Side-chain preferences of an antibody Fv modelled against a DUF551 domain-containing protein

An arginine in a loop of the target, a DUF551 domain-containing protein, stood out in the binding site because both chains of the antibody Fv converged on it. Around it lay tyrosines, isoleucines and further charged loop residues. All structures and outcomes described here were predicted by computation, and none was measured in an experiment.

The target sequence was: MSTWKTISSAPLDQVVMTKIDDVDGCRNEQKLIQTQRDPGCRRIWWFPDMSMYVYYQPTHWRPVGEGA

The starting Fv sequence was: VH: EVQLVESGGGLVQPGGSLRLSCAASGFSLSIYYMNWVRQAPGKGLEWVGEIVSYGDEITTHYAESVKGRFTISRDDSKNSLYLQMNSLKTEDTAVYYCARLGNYFDAKYRKRDGEEPWGQGTTVTVSS VL: DIVMTQTPLSLSVTPGQPASISCKSSQSLYEVKGITLFNWVLQKPGQSPQRLIYEASNRDSGVPDRFSGSGSGTDFTLKISRVEAEDVGVYYCMQFEYPITFGQGTKLEIK

Folding the sequences together gives this model.
């Protein structure tokens, strides 16, 4: 079982499990993939098939579960 | 419903300082790109800067015209965004808006009403 | 910075007639799977700006179907098939890659 890491360390171009965990509680646990056009540009989070993106920044990530 | 309300505008002399506030309701501002945009009298919209968190990492960016003079911050416990303006110039005279901009929409798979609210604006006048 | 150039800067239109606003970016905008980070914003007289069109071509909630957006790459267009009195205001194109930049605005008036 993988430990949740802060989103700042999330890899690009790799599907990971993400969530929001802030003052309003834990929510939006789902698989997303992060892209960035160039260093310093905005980080965009997409659903794994990259057909749609989310309008928020996740707060935490972890590798997709290998033991499942 | 989502809402942004700016306050703190006023008349200030060149070289002075002013702090603007933006109270958010209906959403948690800590997971979104939040922005300050200004509009000088009779002019178009000019982006001032942004703040976003990547987890516990807070990142800010500024327009070149304000870099080094303006600082964006927020207080998550009050769900409020701030713009600290120092070394004000007459060119900084404008209506200042806070806005939730530059966030990508949750598309057709989820609800597509990812709103981009703007506040009503607060007026800053920098004049001798 | 990506410069957004709007034409025309002013329009005076008879009610019921069409209007067209062009926006050109100084470099090709980021696009993934046909999604472009480009919006149209309308500022009605005495009001704050509000989003009109998102992702170049999608109408925001409550926007009449007489508004349509199109374009990709560097060339974008907003069309109003039949201008109505409520459409007056200043229309801005914007891109939101980094930094956010706006076009100069196009003021729409009723003739």
């Amino acid at each position: 079982m993988s430990t949740w890491k802060t989103i700042s360390s999330a890899p690009l171009d790799q599907v990971v499990m993400t969530k929001i965990d802030d003052v309003d509680g834990c929510r939006n646990e789902q698989k997303l993939i992060q892209t960035q056009r160039d260093p310093g540009c905005r980080r965009i989070w997409w659903f794994p098939d990259m057909s749609m993106y989310v309008y928020y920044q996740p707060t935490h990530w972890r590798p997709v579960g290998e033991g499942a | 419903e989502v809402q942004l309300v700016e306050s703190g505008g006023g008349l200030v002399q060149p070289g002075g300082s002013l702090r603007l506030s933006c109270a958010a309701s209906g959403f948690s501002l800590s997971i979104y790109y939040m922005n300050w945009v200004r509009q000088a009298p009779g002019k178009g919209l000019e982006w001032v800067g942004e703040i976003v968190s990547y987890g516990d990492e807070i990142t800010t960016h500024y327009a070149e015209s304000v870099k080094g003079r303006f600082t964006i911050s927020r207080d998550d416990s009050k769900n409020s965004l701030y713009l600290q303006m120092n070394s004000l110039k007459t060119e900084d005279t404008a209506v200042y808006y806070c806005a939730r901009l530059g966030n990508y929409f949750d598309a057709k798979y989820r609800k597509r009403d990812g709103e981009e609210p703007w506040g009503q604006g607060t007026t800053v006048t920098v004049s001798s | 910075d990506i410069v957004m150039t709007q034409t025309p800067l002013s329009l005076s239109v008879t009610p019921g007639q069409p209007a067209s606003i062009s926006c050109k970016s100084s470099q090709s905008l980021y696009e993934v799977k046909g999604i472009t980070l480009f919006n149209w914003v309308l500022q009605k007289p005495g009001q704050s700006p509000q989003r009109l069109i998102y992702e170049a071509s999608n109408r925001d909630s409550g926007v009449p179907d007489r508004f349509s957006g199109s374009g990709s790459g560097t060339d974008f267009t907003l069309k109003i098939s039949r201008v109505e009195a409520e459409d007056v205001g200043v229309y801005y194109c914007m891109q939101f890659e980094y930094p956010i930049t706006f076009g100069q605005g196009t003021k729409l008036e009723i003739k």

Residues were numbered sequentially along each chain, not by an antibody scheme. Each design was made from, and compared with, the best one so far, called the template.

The first design carried heavy-chain Y33R in CDR-H1, where the tyrosine had rested against the loop arginine, target R42, and against target Q57, while hydrogen bonding to the backbone of target R43. It ranked lower than the template. No reliable pose emerged, so repulsion from the target arginines was only a plausible explanation.

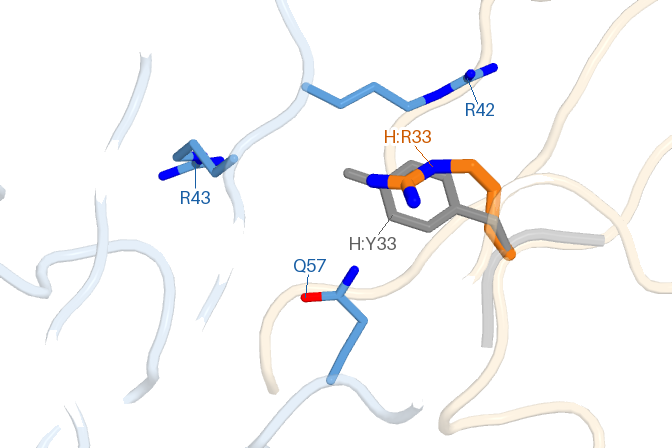
Heavy-chain Y33R, with the old side chain in gray, the new one in orange, and target R42, R43 and Q57 in blue. Only one of the repeated predictions is pictured each time, with dashes for its possible hydrogen bonds; the text counts only contacts that most of the models share.

Heavy-chain Y33I replaced the same tyrosine with a branched hydrocarbon, and the ranking was essentially unchanged. Of the tyrosine's partners, isoleucine kept only target R42, while heavy-chain V52 picked up Q57. An uncharged surface against the arginine appeared sufficient, but with no gain the starting design remained the template.

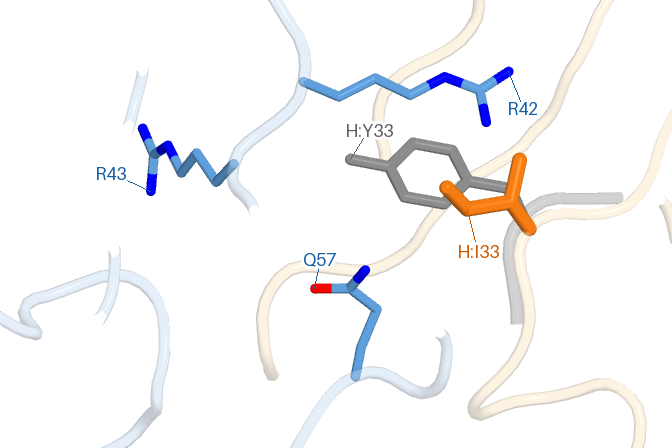
Heavy-chain Y33I beside target R42, R43 and Q57.

Light-chain Y98R altered a CDR-L3 tyrosine that had only grazed target C41. The substitution was predicted to stabilize the complex. Arginine packed against target C41 and formed a salt bridge with D38, suggesting that a long, positive side chain could use a charge the tyrosine had left unpaired. Several heavy-chain contacts also shifted. This design became the template.

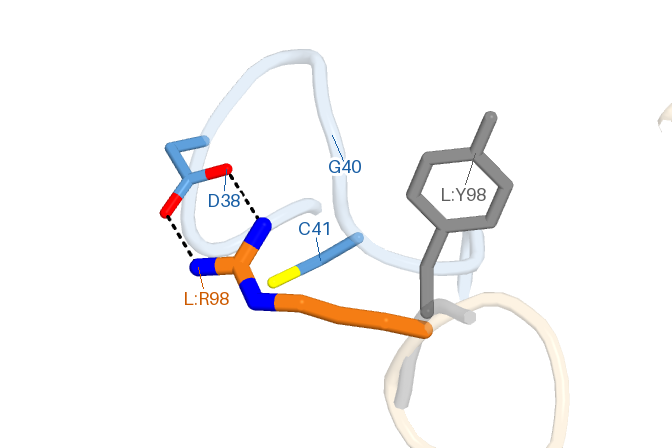
Light-chain Y98R with target D38, G40 and C41.

Light-chain Y30W enlarged a CDR-L1 ring that lay against target R37. The design ranked level with the template and was set aside. Tryptophan kept target R37 and added Q36, while heavy-chain Y109 lost a hydrogen bond to the backbone of target Y53. Either ring seemed an adequate partner for the arginine.

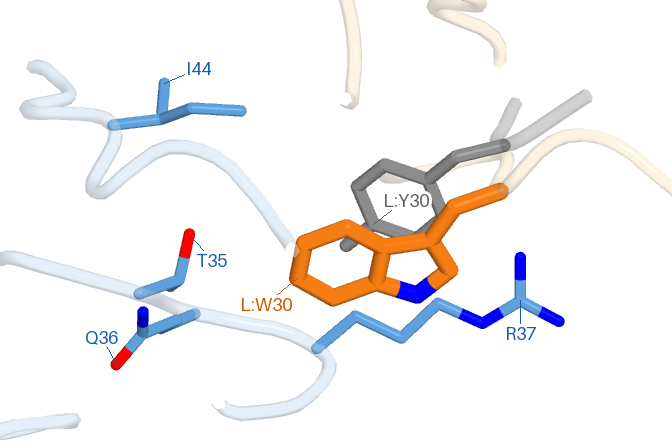
Light-chain Y30W among target T35, Q36, R37 and I44.

Heavy-chain Y109E replaced a CDR-H3 tyrosine that touched target F47, V54 and Y55 and bonded to the Y53 backbone. Predicted stability hardly moved, and the template was kept. Glutamate found no lasting partner, and its loop neighbours lost contacts too. The tyrosine's contacts had already varied between designs, so they may have contributed little.

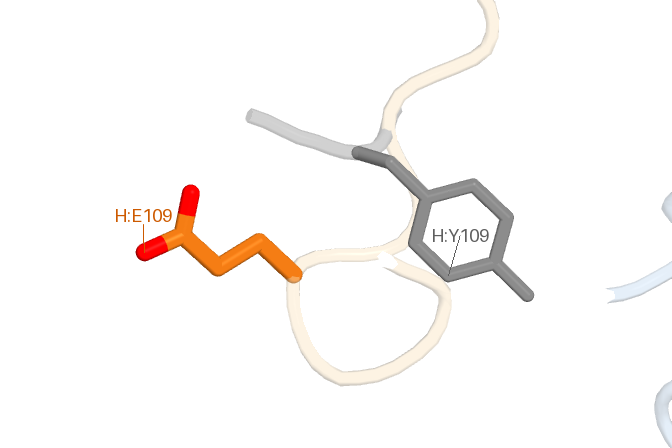
Heavy-chain Y109E, with the old binder laid onto the new pose and no target residue near enough to draw.

Heavy-chain S28R lengthened a CDR-H1 residue that had hydrogen bonded to target D22. This design ranked higher. Arginine lay along target D24 and formed a salt bridge with it, which apparently outweighed the loss of the bonds from heavy-chain S28 and S30 to target D22. Again a positive side chain had met a loop aspartate, and the substitution joined light-chain Y98R in the template.

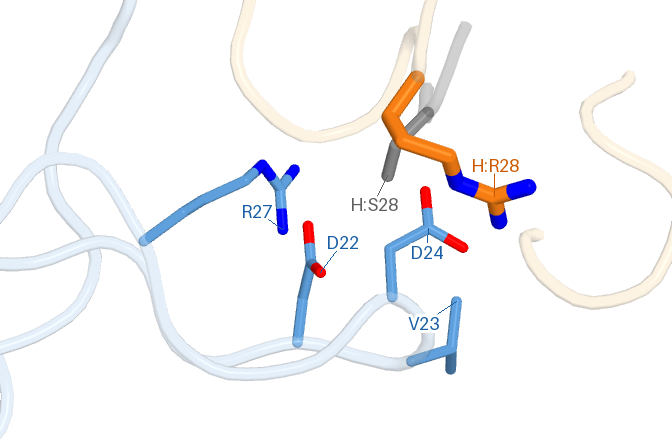
Heavy-chain S28R near target D22, V23, D24 and R27.

Heavy-chain D106E was combined with light-chain L37I. The aspartate had brushed target M52 and Y55, and the leucine had sat against target I44 and Y53. The pair made no appreciable difference to the ranking and was not retained. Glutamate made no consistent contact, whereas isoleucine kept both of the leucine's partners and added target W46. Each exchange preserved the side chain's chemical character, which probably explained the tolerance.

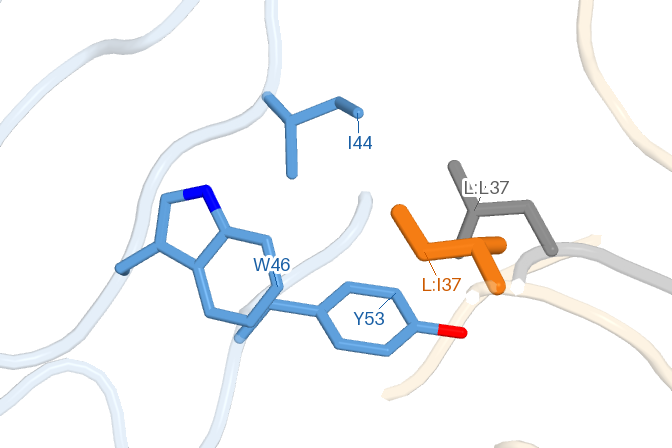
Light-chain L37I with target I44, W46 and Y53.

Heavy-chain G55L was paired with light-chain Y30W. The CDR-H2 glycine had skimmed target T6, I7, P58 and T59, and the tyrosine had leaned on target R37. Together they were predicted to destabilize the complex. Leucine met target T59 and H60, and tryptophan met Q36, R37 and I44, but heavy-chain Y54 traded target R43 and Q57 for I7. Since the tryptophan had been neutral earlier, disturbance of CDR-H2 by the leucine seemed the likelier cause, although it was not tested alone.

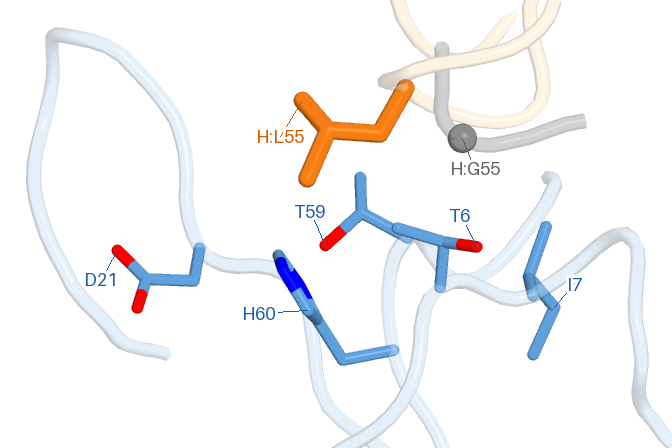
Heavy-chain G55L with target T6, I7, D21, T59 and H60.

Heavy-chain I31Q put a polar amide where isoleucine had nestled against target I20 and Y56, its backbone hydrogen bonded to that of Q57. The design ranked far lower. Glutamine preserved the backbone bond and the contact with target I20, and even gained a hydrogen bond to R27, but it lost Y56. Light-chain I35 also parted from target W46. The new polar bond was probably poor compensation for hydrophobic packing.

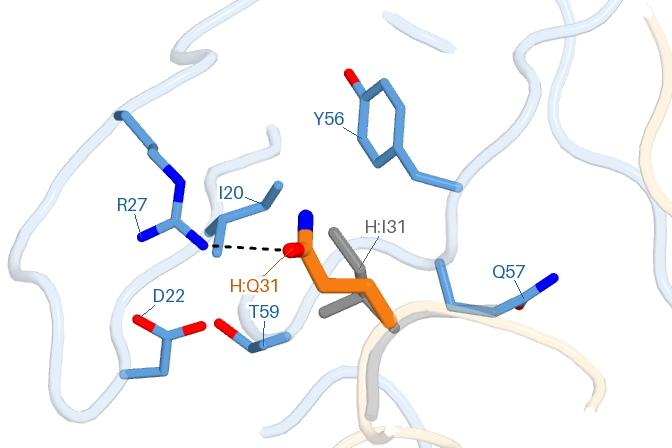
Heavy-chain I31Q among target I20, D22, R27, Y56, Q57 and T59.

Heavy-chain I31S and V52D changed that same isoleucine together with a valine in marginal contact with target Q57. The pair was predicted to destabilize the complex severely. The Fv could not be placed with confidence, so no new contacts could be assigned. Loss of hydrophobic packing at heavy-chain position 31 would agree with the glutamine result, but the added charge might also have been costly.

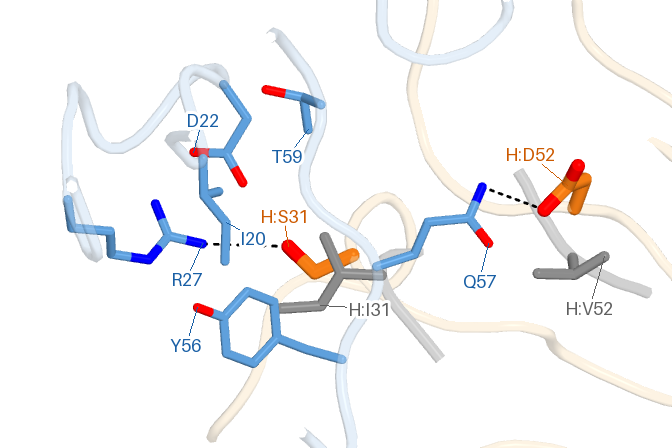
Heavy-chain I31S and V52D with target I20, D22, R27, Y56, Q57 and T59.

Heavy-chain Y33R was then made on the current template, in which the tyrosine contacted target R42. It ranked lower, as it had before. This time a pose was available, and it placed the new arginine against target R42, bringing like charges together. Repulsion would account for both arginine results and for the tolerance of uncharged isoleucine.

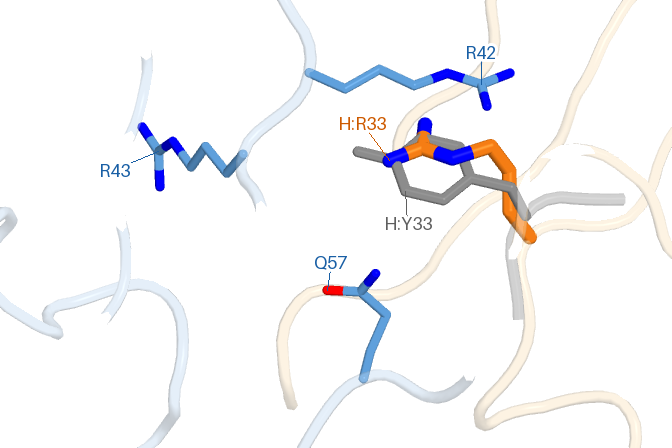
Heavy-chain Y33R alongside target R42, R43 and Q57.

Heavy-chain Y32F removed the hydroxyl from a ring that lay against target Y55 and Y56. The design ranked about even with the template, which was kept. Phenylalanine retained only target Y55, and some light-chain contacts lapsed, including those of L37, while heavy-chain Y104 gained target R42. The hydroxyl seemed dispensable.

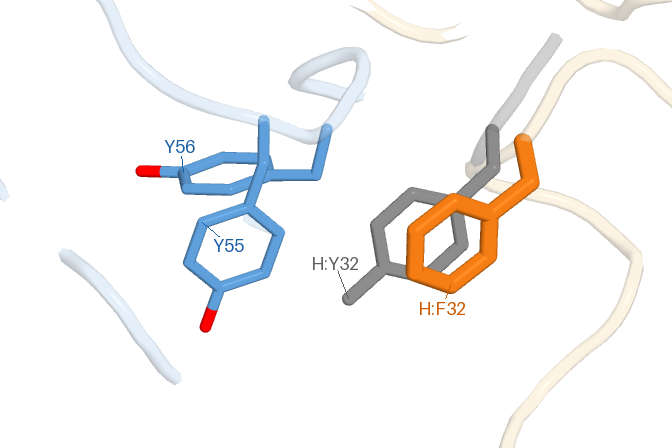
Heavy-chain Y32F beside target Y55 and Y56.

Heavy-chain A107Y introduced a large ring at a CDR-H3 position with no persistent target contact. It left predicted stability much as it was and was not adopted. The tyrosine found no steady partner either, so its extra surface presumably went unused.

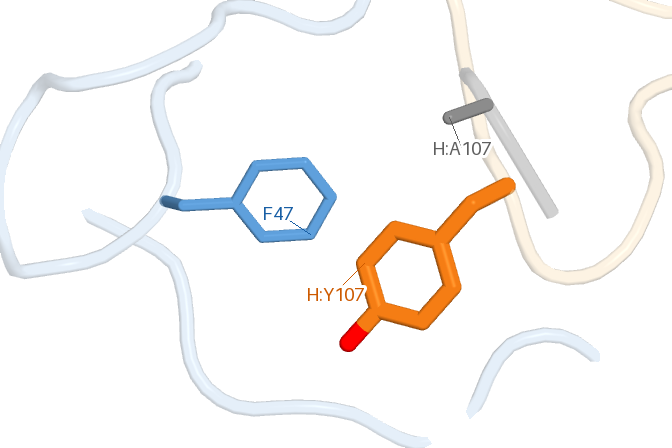
Heavy-chain A107Y and target F47, with the old binder laid onto the new pose.

Light-chain L37G removed the side chain that rested on target I44 and Y53. This was predicted to destabilize the complex. Glycine did not engage the target, light-chain S28 and E97 lost backbone hydrogen bonds to target R37 and R42, respectively, and light-chain R98 lost its salt bridge with target D38. Given that isoleucine had been tolerated, hydrophobic bulk here may have supported the surrounding loops as well as touching the target.

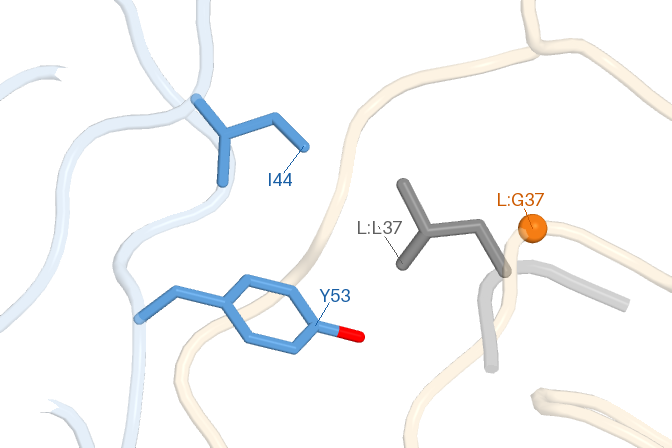
Light-chain L37G with target I44 and Y53.

Heavy-chain S53R replaced a CDR-H2 serine that only just reached target Q57. The design ranked below the template. Arginine made the same glancing contact and no salt bridge, while heavy-chain D56 and E57 lost their respective contacts with target T6 and S8. Lacking an acidic partner, the long side chain may simply have unsettled the loop.

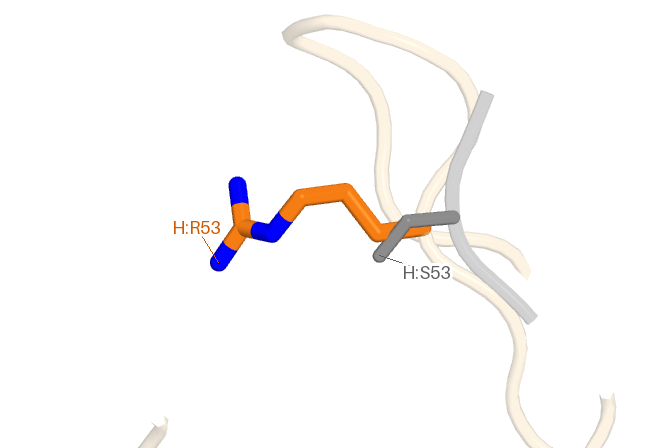
Heavy-chain S53R, with no target residue close enough to be drawn.

Heavy-chain E50Y and Y54L were made together. The glutamate had formed a salt bridge with target R42, and the tyrosine had spanned target S8, R43 and Q57. A lower ranking followed. The new tyrosine had no regular contact, and leucine only brushed target I7, S8 and Q57. The missing charge pair, the missing ring or both could have been responsible, and the template stood.

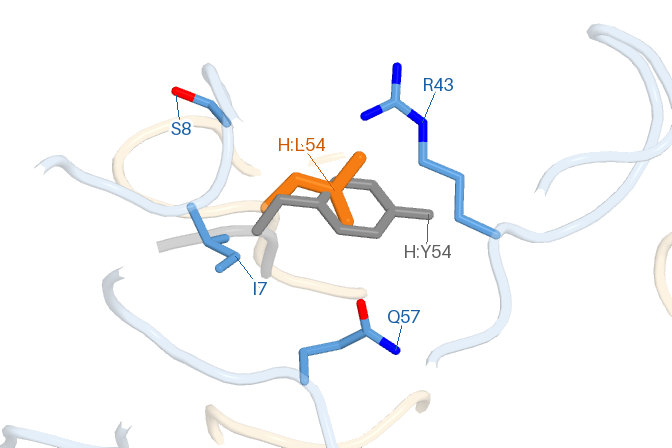
Heavy-chain Y54L near target I7, S8, R43 and Q57.

Heavy-chain Y104D was combined with light-chain Y30W, replacing tyrosines that touched target Y53 and R37, respectively. The design ranked far higher and became the template. Aspartate lay against target Y55, and tryptophan against T35 and R37. The earlier neutrality of the tryptophan pointed toward the aspartate or the combination, but the aspartate was never tested alone. These modest contact changes did not explain so large a gain.

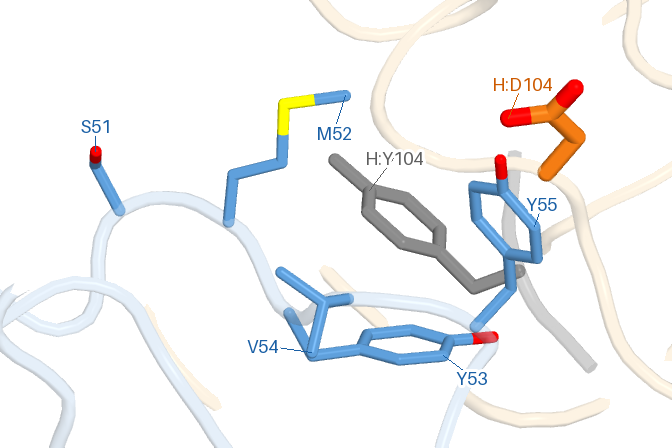
Heavy-chain Y104D with target S51, M52, Y53, V54 and Y55.

That design was the best overall and ranked far higher than the start. It carried heavy-chain S28R and Y104D with light-chain Y30W and Y98R, and its interface was predicted with confidence.

Its sequence was: VH: EVQLVESGGGLVQPGGSLRLSCAASGFRLSIYYMNWVRQAPGKGLEWVGEIVSYGDEITTHYAESVKGRFTISRDDSKNSLYLQMNSLKTEDTAVYYCARLGNDFDAKYRKRDGEEPWGQGTTVTVSS VL: DIVMTQTPLSLSVTPGQPASISCKSSQSLWEVKGITLFNWVLQKPGQSPQRLIYEASNRDSGVPDRFSGSGSGTDFTLKISRVEAEDVGVYYCMQFERPITFGQGTKLEIK

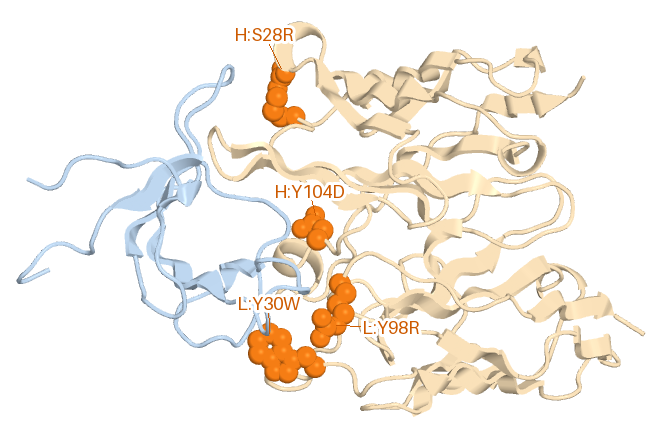
The whole final complex, with the target in pale blue, the binder in pale orange and the side chains that differ from the start as orange spheres.

Taken together, the predictions favored a binder that combined hydrophobic packing with well-placed charges. The clearest need was for a nonpolar side chain, here isoleucine, at heavy-chain position 31 against target I20 and Y56. Leucine or isoleucine suited light-chain position 37 against target I44 and Y53, and tyrosine or isoleucine suited heavy-chain position 33 against target R42. Arginines were favored at heavy-chain position 28 and light-chain position 98, where they reached target D24 and D38. Heavy-chain position 32 accepted either tyrosine or phenylalanine, while the substitutions at heavy-chain positions 107 and 109 mattered little.

On the evidence of paired substitutions, the predictions also favored heavy-chain D104 together with light-chain W30, and a CDR-H2 that kept heavy-chain E50 opposite target R42, the ring of heavy-chain Y54 and the glycine beside it. They disfavored polar residues at heavy-chain position 31, loss of the side chain at light-chain position 37, and arginine at heavy-chain positions 33 and 53, where it faced a like charge or found no acidic partner.